Designing a nanobody against a VPS28 C-terminal domain-containing protein

The site posed a problem of mixed chemistry: its largely helical surface set leucines, methionines and a tryptophan among serines and charged side chains. A binder had to cover the greasy parts without stranding polar groups away from water. The target was a VPS28 C-terminal domain-containing protein from Enterobacterales, possibly one domain of it.

Target sequence: MTGWHLKLWRKSMLWKRERAATELGVSLRTYKSYENAKEVKRAVGLATVTLSLISMMPTLKTEQVSRERLVQLLGEMTESVNTEG

Starting nanobody, 124 residues: QVQLVESGGGLVQAGGSLRLSCAASGFIVEDYDMGWYRQAPGKQRELVAAIYPFNFKNYGDSVKGRFTISRGNAKNTVYLQMNSLSVEDTAVYYCARDKTRRLGLYFDPDSLYWGQGTQVTVSS

In silico complex, binder last:
């Protein structure tokens, strides 16, 4: 995962950098360095999937969601952190 | 093939409302992440609202509480209801779909299908 991909994820979450830093548990200075890096640690990439899921949990709890569609959702979200591609 | 056609733009007074429509063909809107972008004069195109499968929705801070994204699955259309409009909302509004079925709150501007846009002008 590159710093540029991290920036796109944050913008897609519609978050400011301050919120992304808070959600990742790092300082704003550290978060800005992540977005400017050529590559970020795998742990940061995995954290973005977790944060996306956390943001979706209230909706998933209240919507009627088939097992098949939930598996499709989880499969596509975890594909975004596949570093072998 | 994949087409997105925006409509419903126009001139409106500040405090007014508009409903934008994005009629889709070549795919089922329920199956894809969909977003509304806007581009004000001299500014970069920005995501303002997104809708994901299962009606999960995200909004930019400047539009939260005023804009509502929704799907009309029977008409294969995505809507943007815009209330309490201000001059700062003046822009060309674009509907977008990810070229792949990306579910993860991730839009890559270089990997989207775009509509042609609809102009929204808010007068004071």
């Amino acid at each position: 995962m590159t710093g540029w991909h991290l920036k796109l994820w944050r913008k897609s979450m519609l978050w400011k950098r301050e919120r992304a830093a808070t959600e990742l548990g790092v300082s704003l200075r550290t978060y800005k360095s992540y977005e400017n890096a050529k590559e970020v640690k795998r742990a940061v990439g995995l954290a973005t999937v977790t944060l996306s899921l956390i943001s979706m949990m209230p909706t998933l709890k209240t919507e009627q969601v088939s097992r098949e569609r939930l598996v499709q959702l989880l499969g596509e979200m975890t594909e975004s952190v596949n570093t072998e591609g | 093939q994949v087409q997105l056609v925006e409509s419903g733009g126009g001139l409106v007074q500040a405090g007014g409302s508009l409903r934008l429509s994005c009629a889709a063909s070549g795919f089922i809107v329920e199956d894809y992440d969909m977003g509304w972008y806007r581009q004000a004069p001299g500014k970069q195109r920005e995501l303002v609202a997104a809708i994901y499968p299962f009606n999960f929705k995200n909004y930019g801070d400047s539009v939260k509480g005023r804009f509502t994204i929704s799907r009309g699955n029977a008409k294969n259309t995505v809507y943007l209801q815009m209330n309490s409009l201000s001059v700062e909302d003046t822009a060309v509004y674009y509907c977008a779909r990810d070229k792949t079925r990306r579910l993860g709150l991730y839009f890559d501007p270089d990997s989207l299908y775009w509509g042609q846009g609809t102009q929204v002008t808010v007068s004071s």

Numbering runs sequentially along each chain and follows no antibody scheme, and all edits were made in the binder. Every structure and every effect on binding was a computed prediction, and none was measured. Each variant was compared with the template, the best design up to that point.

1. With Tyr52Asn + Arg101Lys + Leu103Thr in the binder, predicted binding worsened. Leu103, in CDR3, had lain against target Gln72, Leu73 and Glu76, whereas the other two residues only grazed the target. The variant could not be placed with confidence. Trading leucine for a smaller, more polar side chain was a plausible cause, though the edits were not separated.

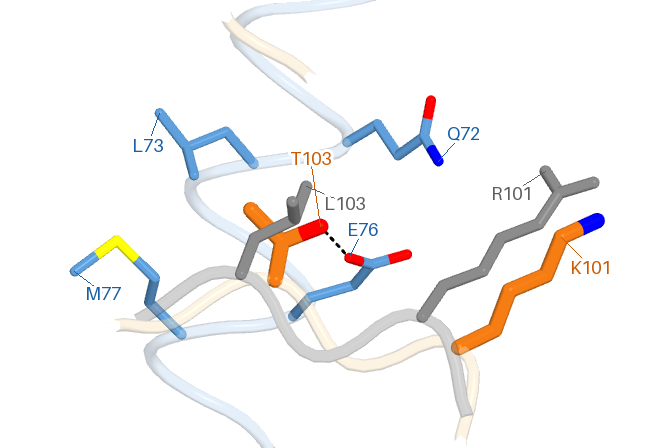
Leu103Thr and Arg101Lys beside target Gln72, Leu73, Glu76 and Met77, with old side chains gray, new ones orange and target residues blue. Only one of the repeated predictions is pictured each time, with dashes for its possible hydrogen bonds; a bond that most other predictions lack is treated as absent in the text.

2. Next came Leu103Arg + Gly104Leu + Asp108Arg, which diminished modelled binding. These CDR3 edits put a charge in place of the packed leucine, added bulk where glycine had skimmed target Ser52 and Met77, and reversed a charge beside target Leu8. No reliable pose emerged, and any of the three could have been responsible.

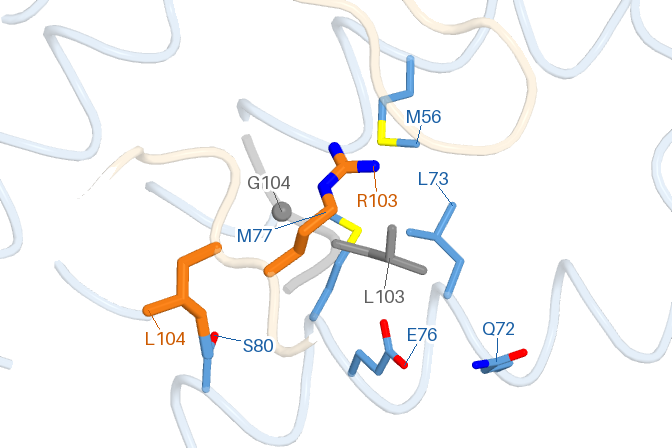
Leu103Arg and Gly104Leu with target Met56, Gln72, Leu73, Glu76, Met77 and Ser80.

3. When Arg102Gly was modelled, the complex was destabilized. This CDR3 arginine had only brushed target Glu76, so its contacts did little to explain why the variant lacked a dependable pose. Glycine may have altered the loop's conformational preferences in this particular template.

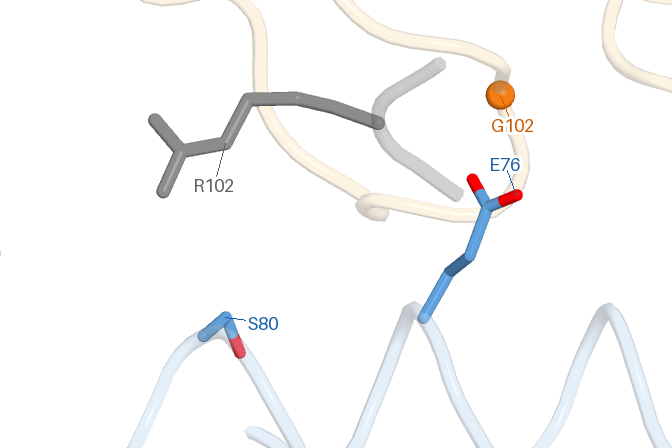
Arg102Gly, laid onto the template's pose, near target Glu76 and Ser80.

4. The Phe56Asp variant's predicted affinity was lower than the template's. The CDR2 phenylalanine had rested on target Ser55, Met56 and Thr59, and no convincing arrangement was found with aspartate. A short carboxylate would cover little of that patch and be costly to strip of water.

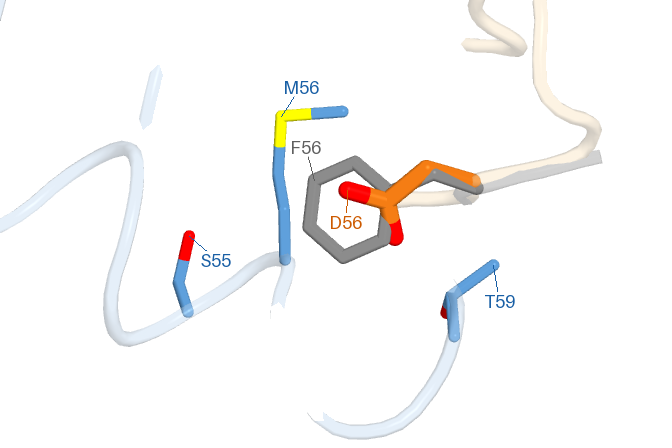
Phe56Asp, superposed on the template's pose, with target Ser55, Met56 and Thr59.

5. For Arg102Tyr + Leu103Ile + Tyr106Gly, the computed verdict was weaker binding. Tyr106 in CDR3 had leaned on target Leu8 and Trp9, and glycine left no side chain to do so. Isoleucine also reshaped the residue facing target Leu73. With the pose uncertain, the loss could not be assigned to one edit.

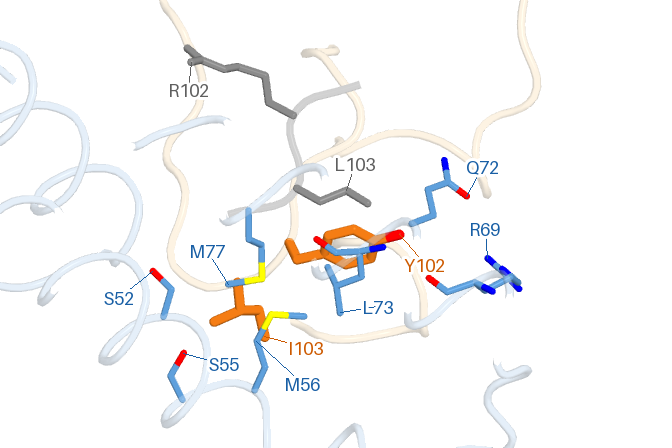
Leu103Ile and Arg102Tyr, laid onto the template's pose, with target residues including Met56, Arg69, Gln72, Leu73 and Met77.

6. Asn55His was examined, and it reduced predicted binding. The CDR2 asparagine had made only glancing contact with target Thr59 and Glu63, and the histidine variant had no trustworthy placement. A small amide may have suited this spot better than a ring, but such light contacts could not establish that.

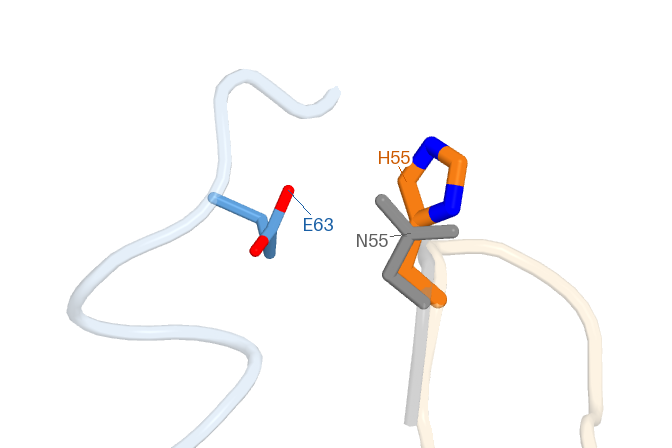
Asn55His next to target Glu63.

7. Modelling Arg101His + Arg102Tyr + Leu103Asp destabilized the complex severely. Both arginines had lain at the fringe of target Glu76, while the leucine packed against that glutamate and its neighbours Gln72 and Leu73. Removing two positive charges and adding a negative one probably made the loop a poor partner for this acidic, partly greasy stretch, although no firm pose was available to check.

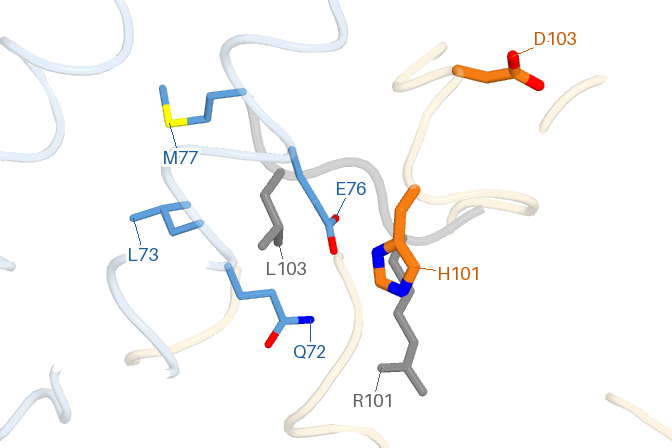
Leu103Asp and Arg101His, overlaid on the template's pose, with target Gln72, Leu73, Glu76 and Met77.

8. The computed affinity of Glu30Val fell below the template's. Glu30, in CDR1, had formed a salt bridge with target Arg69, which valine cannot make, and the variant's position was left unresolved. Either the missing charge mattered in this template or the loop took poorly to a branched, nonpolar residue.

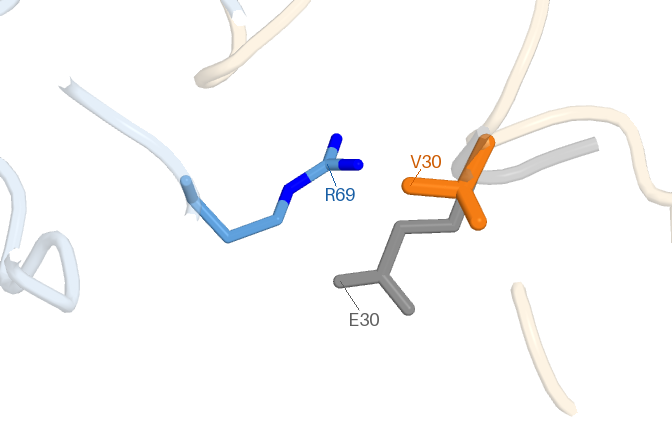
Glu30Val beside target Arg69.

9. With Phe56Ser, predicted binding worsened. Serine offered little to replace the ring's packing against target Ser55, Met56 and Thr59, and no clear binding mode appeared. Since neutral serine and charged aspartate both lost ground, the missing ring was the likeliest common cause.

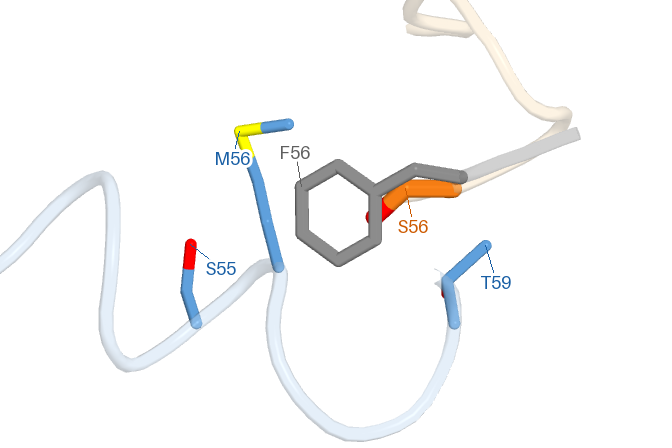
Phe56Ser with target Ser55, Met56 and Thr59.

10. Next came Phe56Tyr, which enhanced modelled binding. Tyrosine kept the packing on target Ser55, Met56 and Thr59 and added a hydroxyl, plausibly a good match for a patch with hydroxyls of its own. Elsewhere, binder Asp31 gained a salt bridge to target Arg69, so some benefit may have been indirect. This variant became the template.

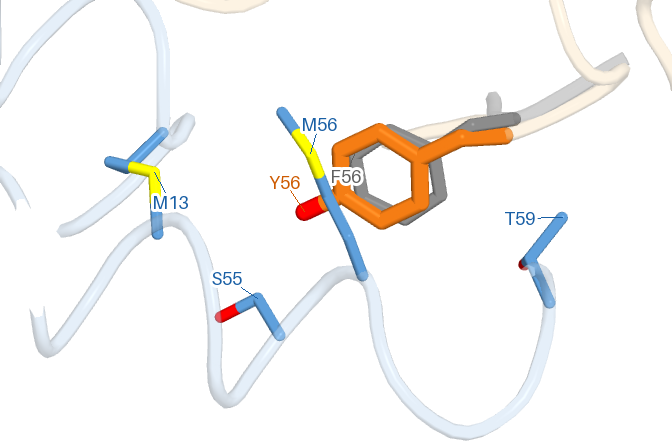
Phe56Tyr with target Met13, Ser55, Met56 and Thr59.

11. When Asp108Pro was modelled, the complex was greatly destabilized. The aspartate had sat against target Leu8, and the proline variant could not be positioned reliably. Proline removes the charge and the backbone NH while restricting the chain, so it may have distorted CDR3 beside binder Phe107, whose backbone had hydrogen-bonded to target Ser12 in the starting design.

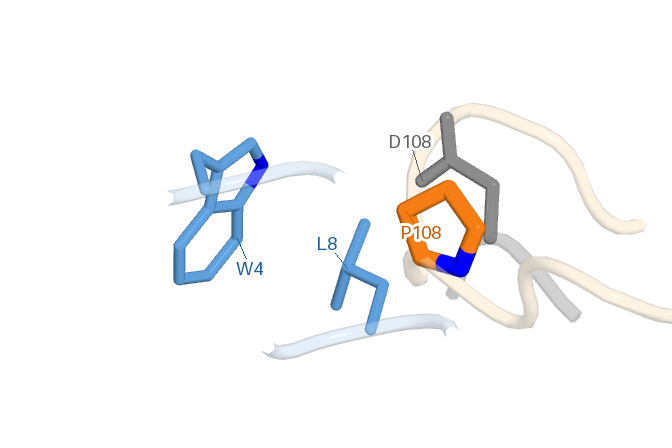
Asp108Pro near target Trp4 and Leu8.

12. The Tyr106Ile variant's predicted affinity was about the same as the template's. Isoleucine reached target Leu8 and Trp9, where this template's tyrosine engaged only Leu8. Binder Phe54 and Leu105 picked up packing on target Leu70 and Met56, respectively, but binder Asp31 lost its salt bridge. The changes perhaps cancelled. The edit was not kept, though it suggested that a ring was dispensable here.

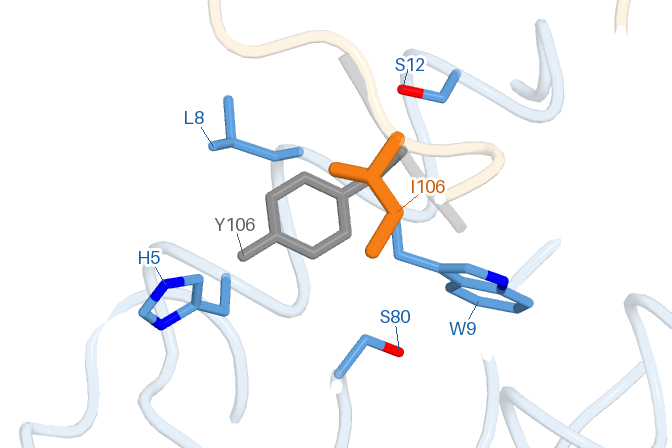
Tyr106Ile with target His5, Leu8, Trp9, Ser12 and Ser80.

13. For Asp108Ser, the computed verdict was weaker binding. Where aspartate had packed against target Leu8, serine merely skirted target Trp4 and Leu8. The penalty was milder than with proline, consistent with aspartate supplying useful packing or loop support and proline adding a backbone problem to its loss.

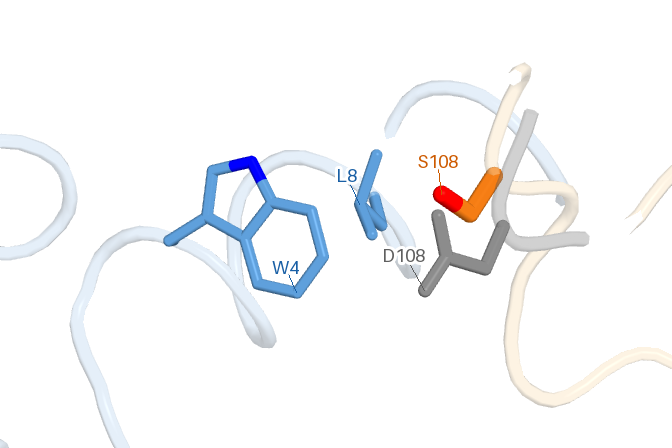
Asp108Ser near target Trp4 and Leu8.

14. Asp31Trp + Asn58Met + Tyr59Met was examined, and it sharply diminished predicted binding. Tryptophan removed the CDR1 carboxylate paired with target Arg69. In CDR2, Asn58 had lightly touched target Ser12, Met13 and Leu14, and Tyr59 just the last of these. Without a credible pose, the effect of the bulky tryptophan could not be told from that of the methionines.

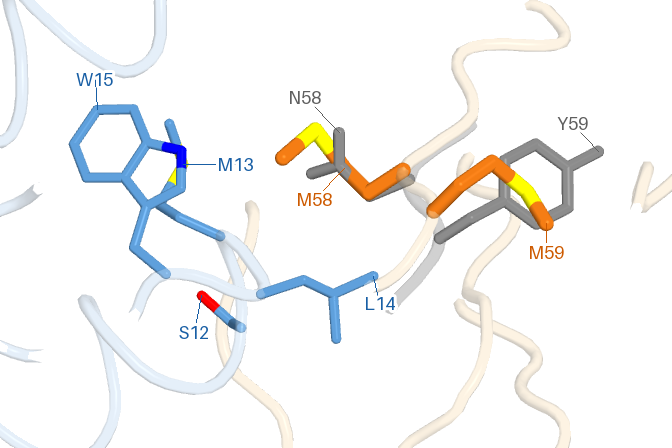
Asn58Met and Tyr59Met with target Ser12, Met13, Leu14 and Trp15.

15. Modelling Glu30Ser left the complex's stability essentially unaffected. In this template the glutamate only grazed target Arg69, which was paired with binder Asp31, and serine made no lasting contact. Binder Leu47 and Pro109 gained packing on target Ser12 and Leu8, respectively. The contrast with valine could reflect either the relocated salt bridge or serine's polarity. The template kept Glu30.

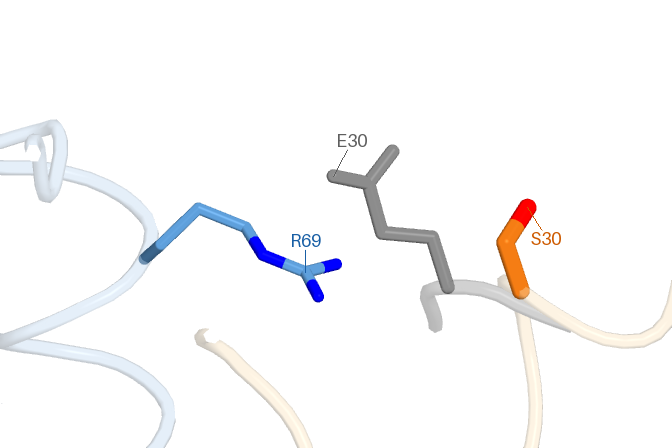
Glu30Ser beside target Arg69.

16. The computed affinity of Phe54His + Tyr56Thr + Asn58Met was far below the template's. Phe54 had nestled among target Leu60, Val65, Arg69 and Leu73, a largely nonpolar setting that histidine would probably suit less well. Threonine also removed the ring over target Met56. Weakening both CDR2 aromatic contacts together could explain why no well-defined pose was found, though neither edit was isolated.

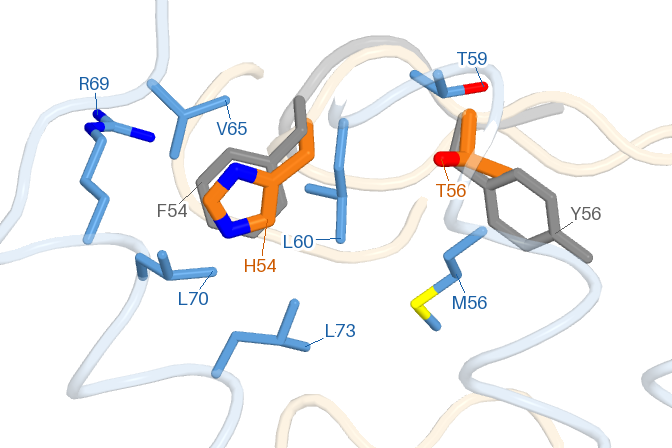
Phe54His and Tyr56Thr, laid onto the template's pose, with target Met56, Thr59, Leu60, Val65, Arg69, Leu70 and Leu73.

17. With Tyr59His + Tyr106Val + Ser111Asp, predicted binding improved. Valine packed against target Trp9 as well as Leu8, histidine brushed target Leu14 as tyrosine had, and position 111 had no persistent contact before or after. Binder Leu47 and Leu105 gained packing on target Ser12 and Met56, respectively. Isoleucine at 106 had made similar contacts without benefit, so valine could not simply be credited. All three edits entered the template.

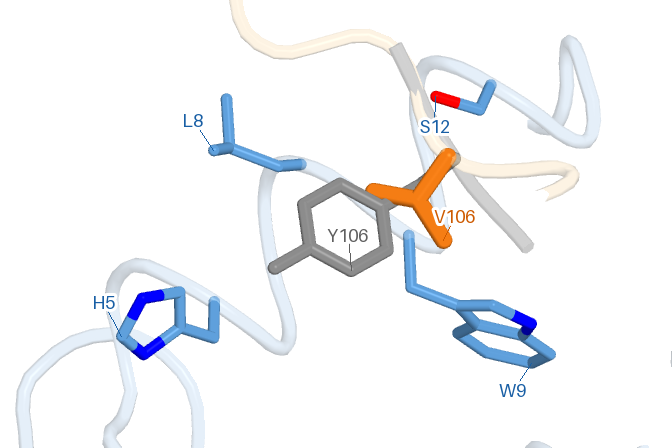
Tyr106Val with target His5, Leu8, Trp9 and Ser12.

18. Arg102Gly was examined on this template, and it enhanced predicted binding. The arginine's faint contact with target Glu76 disappeared, as did a backbone hydrogen bond from binder Leu103 to that glutamate. Those losses did not explain a gain. Since the same edit had hurt the starting design, glycine's freedom perhaps helped only alongside the intervening edits. It was carried forward.

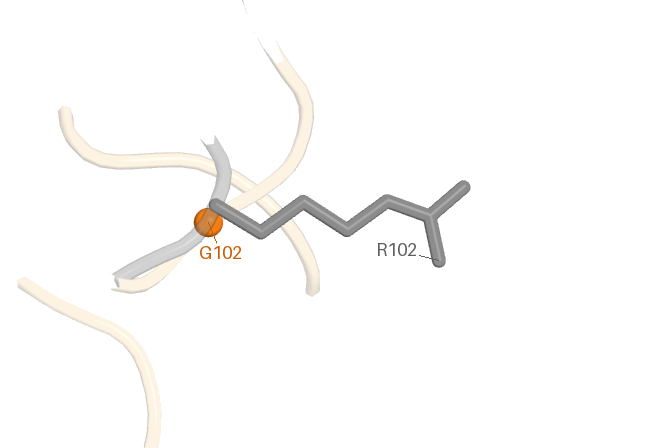
Arg102Gly, with no target residue close enough to be drawn.

19. When the reversion His59Tyr was modelled, the complex was destabilized. Either ring only skimmed target Leu14, so direct contacts gave no reason, but histidine evidently contributed in this background and was retained. The backbone hydrogen bond from binder Leu103 to target Glu76 returned, a reminder that an extra bond need not mean a better interface.

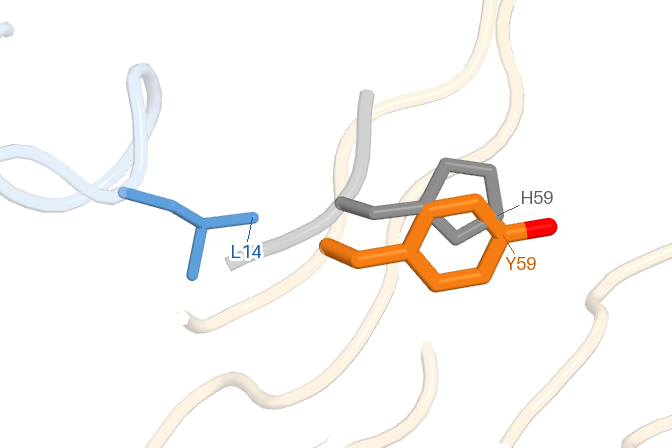
His59Tyr beside target Leu14.

The best design overall was variant 18, carrying Phe56Tyr + Tyr59His + Arg102Gly + Tyr106Val + Ser111Asp. Its predicted binding was far better than the starting nanobody's, although the interface was modelled with only moderate confidence.

Final sequence: QVQLVESGGGLVQAGGSLRLSCAASGFIVEDYDMGWYRQAPGKQRELVAAIYPFNYKNHGDSVKGRFTISRGNAKNTVYLQMNSLSVEDTAVYYCARDKTRGLGLVFDPDDLYWGQGTQVTVSS

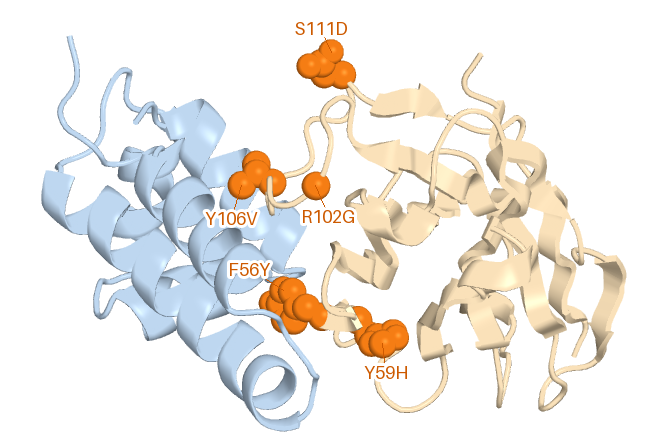
The whole final complex, with the target pale blue, the binder pale orange and side chains that differ from the start as orange spheres.

The predictions favored hydrophobic packing from CDR2 and CDR3, edged with hydrogen bonds. In CDR2, that meant Phe54 against target Val65, Arg69 and Leu73, and an aromatic ring at 56 over target Met56 and Thr59, preferably tyrosine, which hydrogen-bonded to target Ser55 in the final model. Between them, binder Asn55 hydrogen-bonded to target Glu63. Histidine was preferred to tyrosine at 59, and framework Leu47 covered target Ser12 and Leu14.

In CDR3, the favored arrangement put Leu103 on target Gln72, Leu73 and Glu76, and binder Leu105 on target Met56 and Met77. A hydrophobic residue at 106, not necessarily aromatic, met target Leu8 and Trp9. The binder's Phe107 backbone bonded to target Ser12, and its Asp108 rested on target Leu8. Glycine at 102 was favored only in the later background.

The predictions argued against small polar residues at binder position 56, histidine at 55, proline or serine at 108 and, in the starting design, valine at 30. Replacing Phe54 or Leu103 also looked unfavorable, though that evidence came only from combined edits.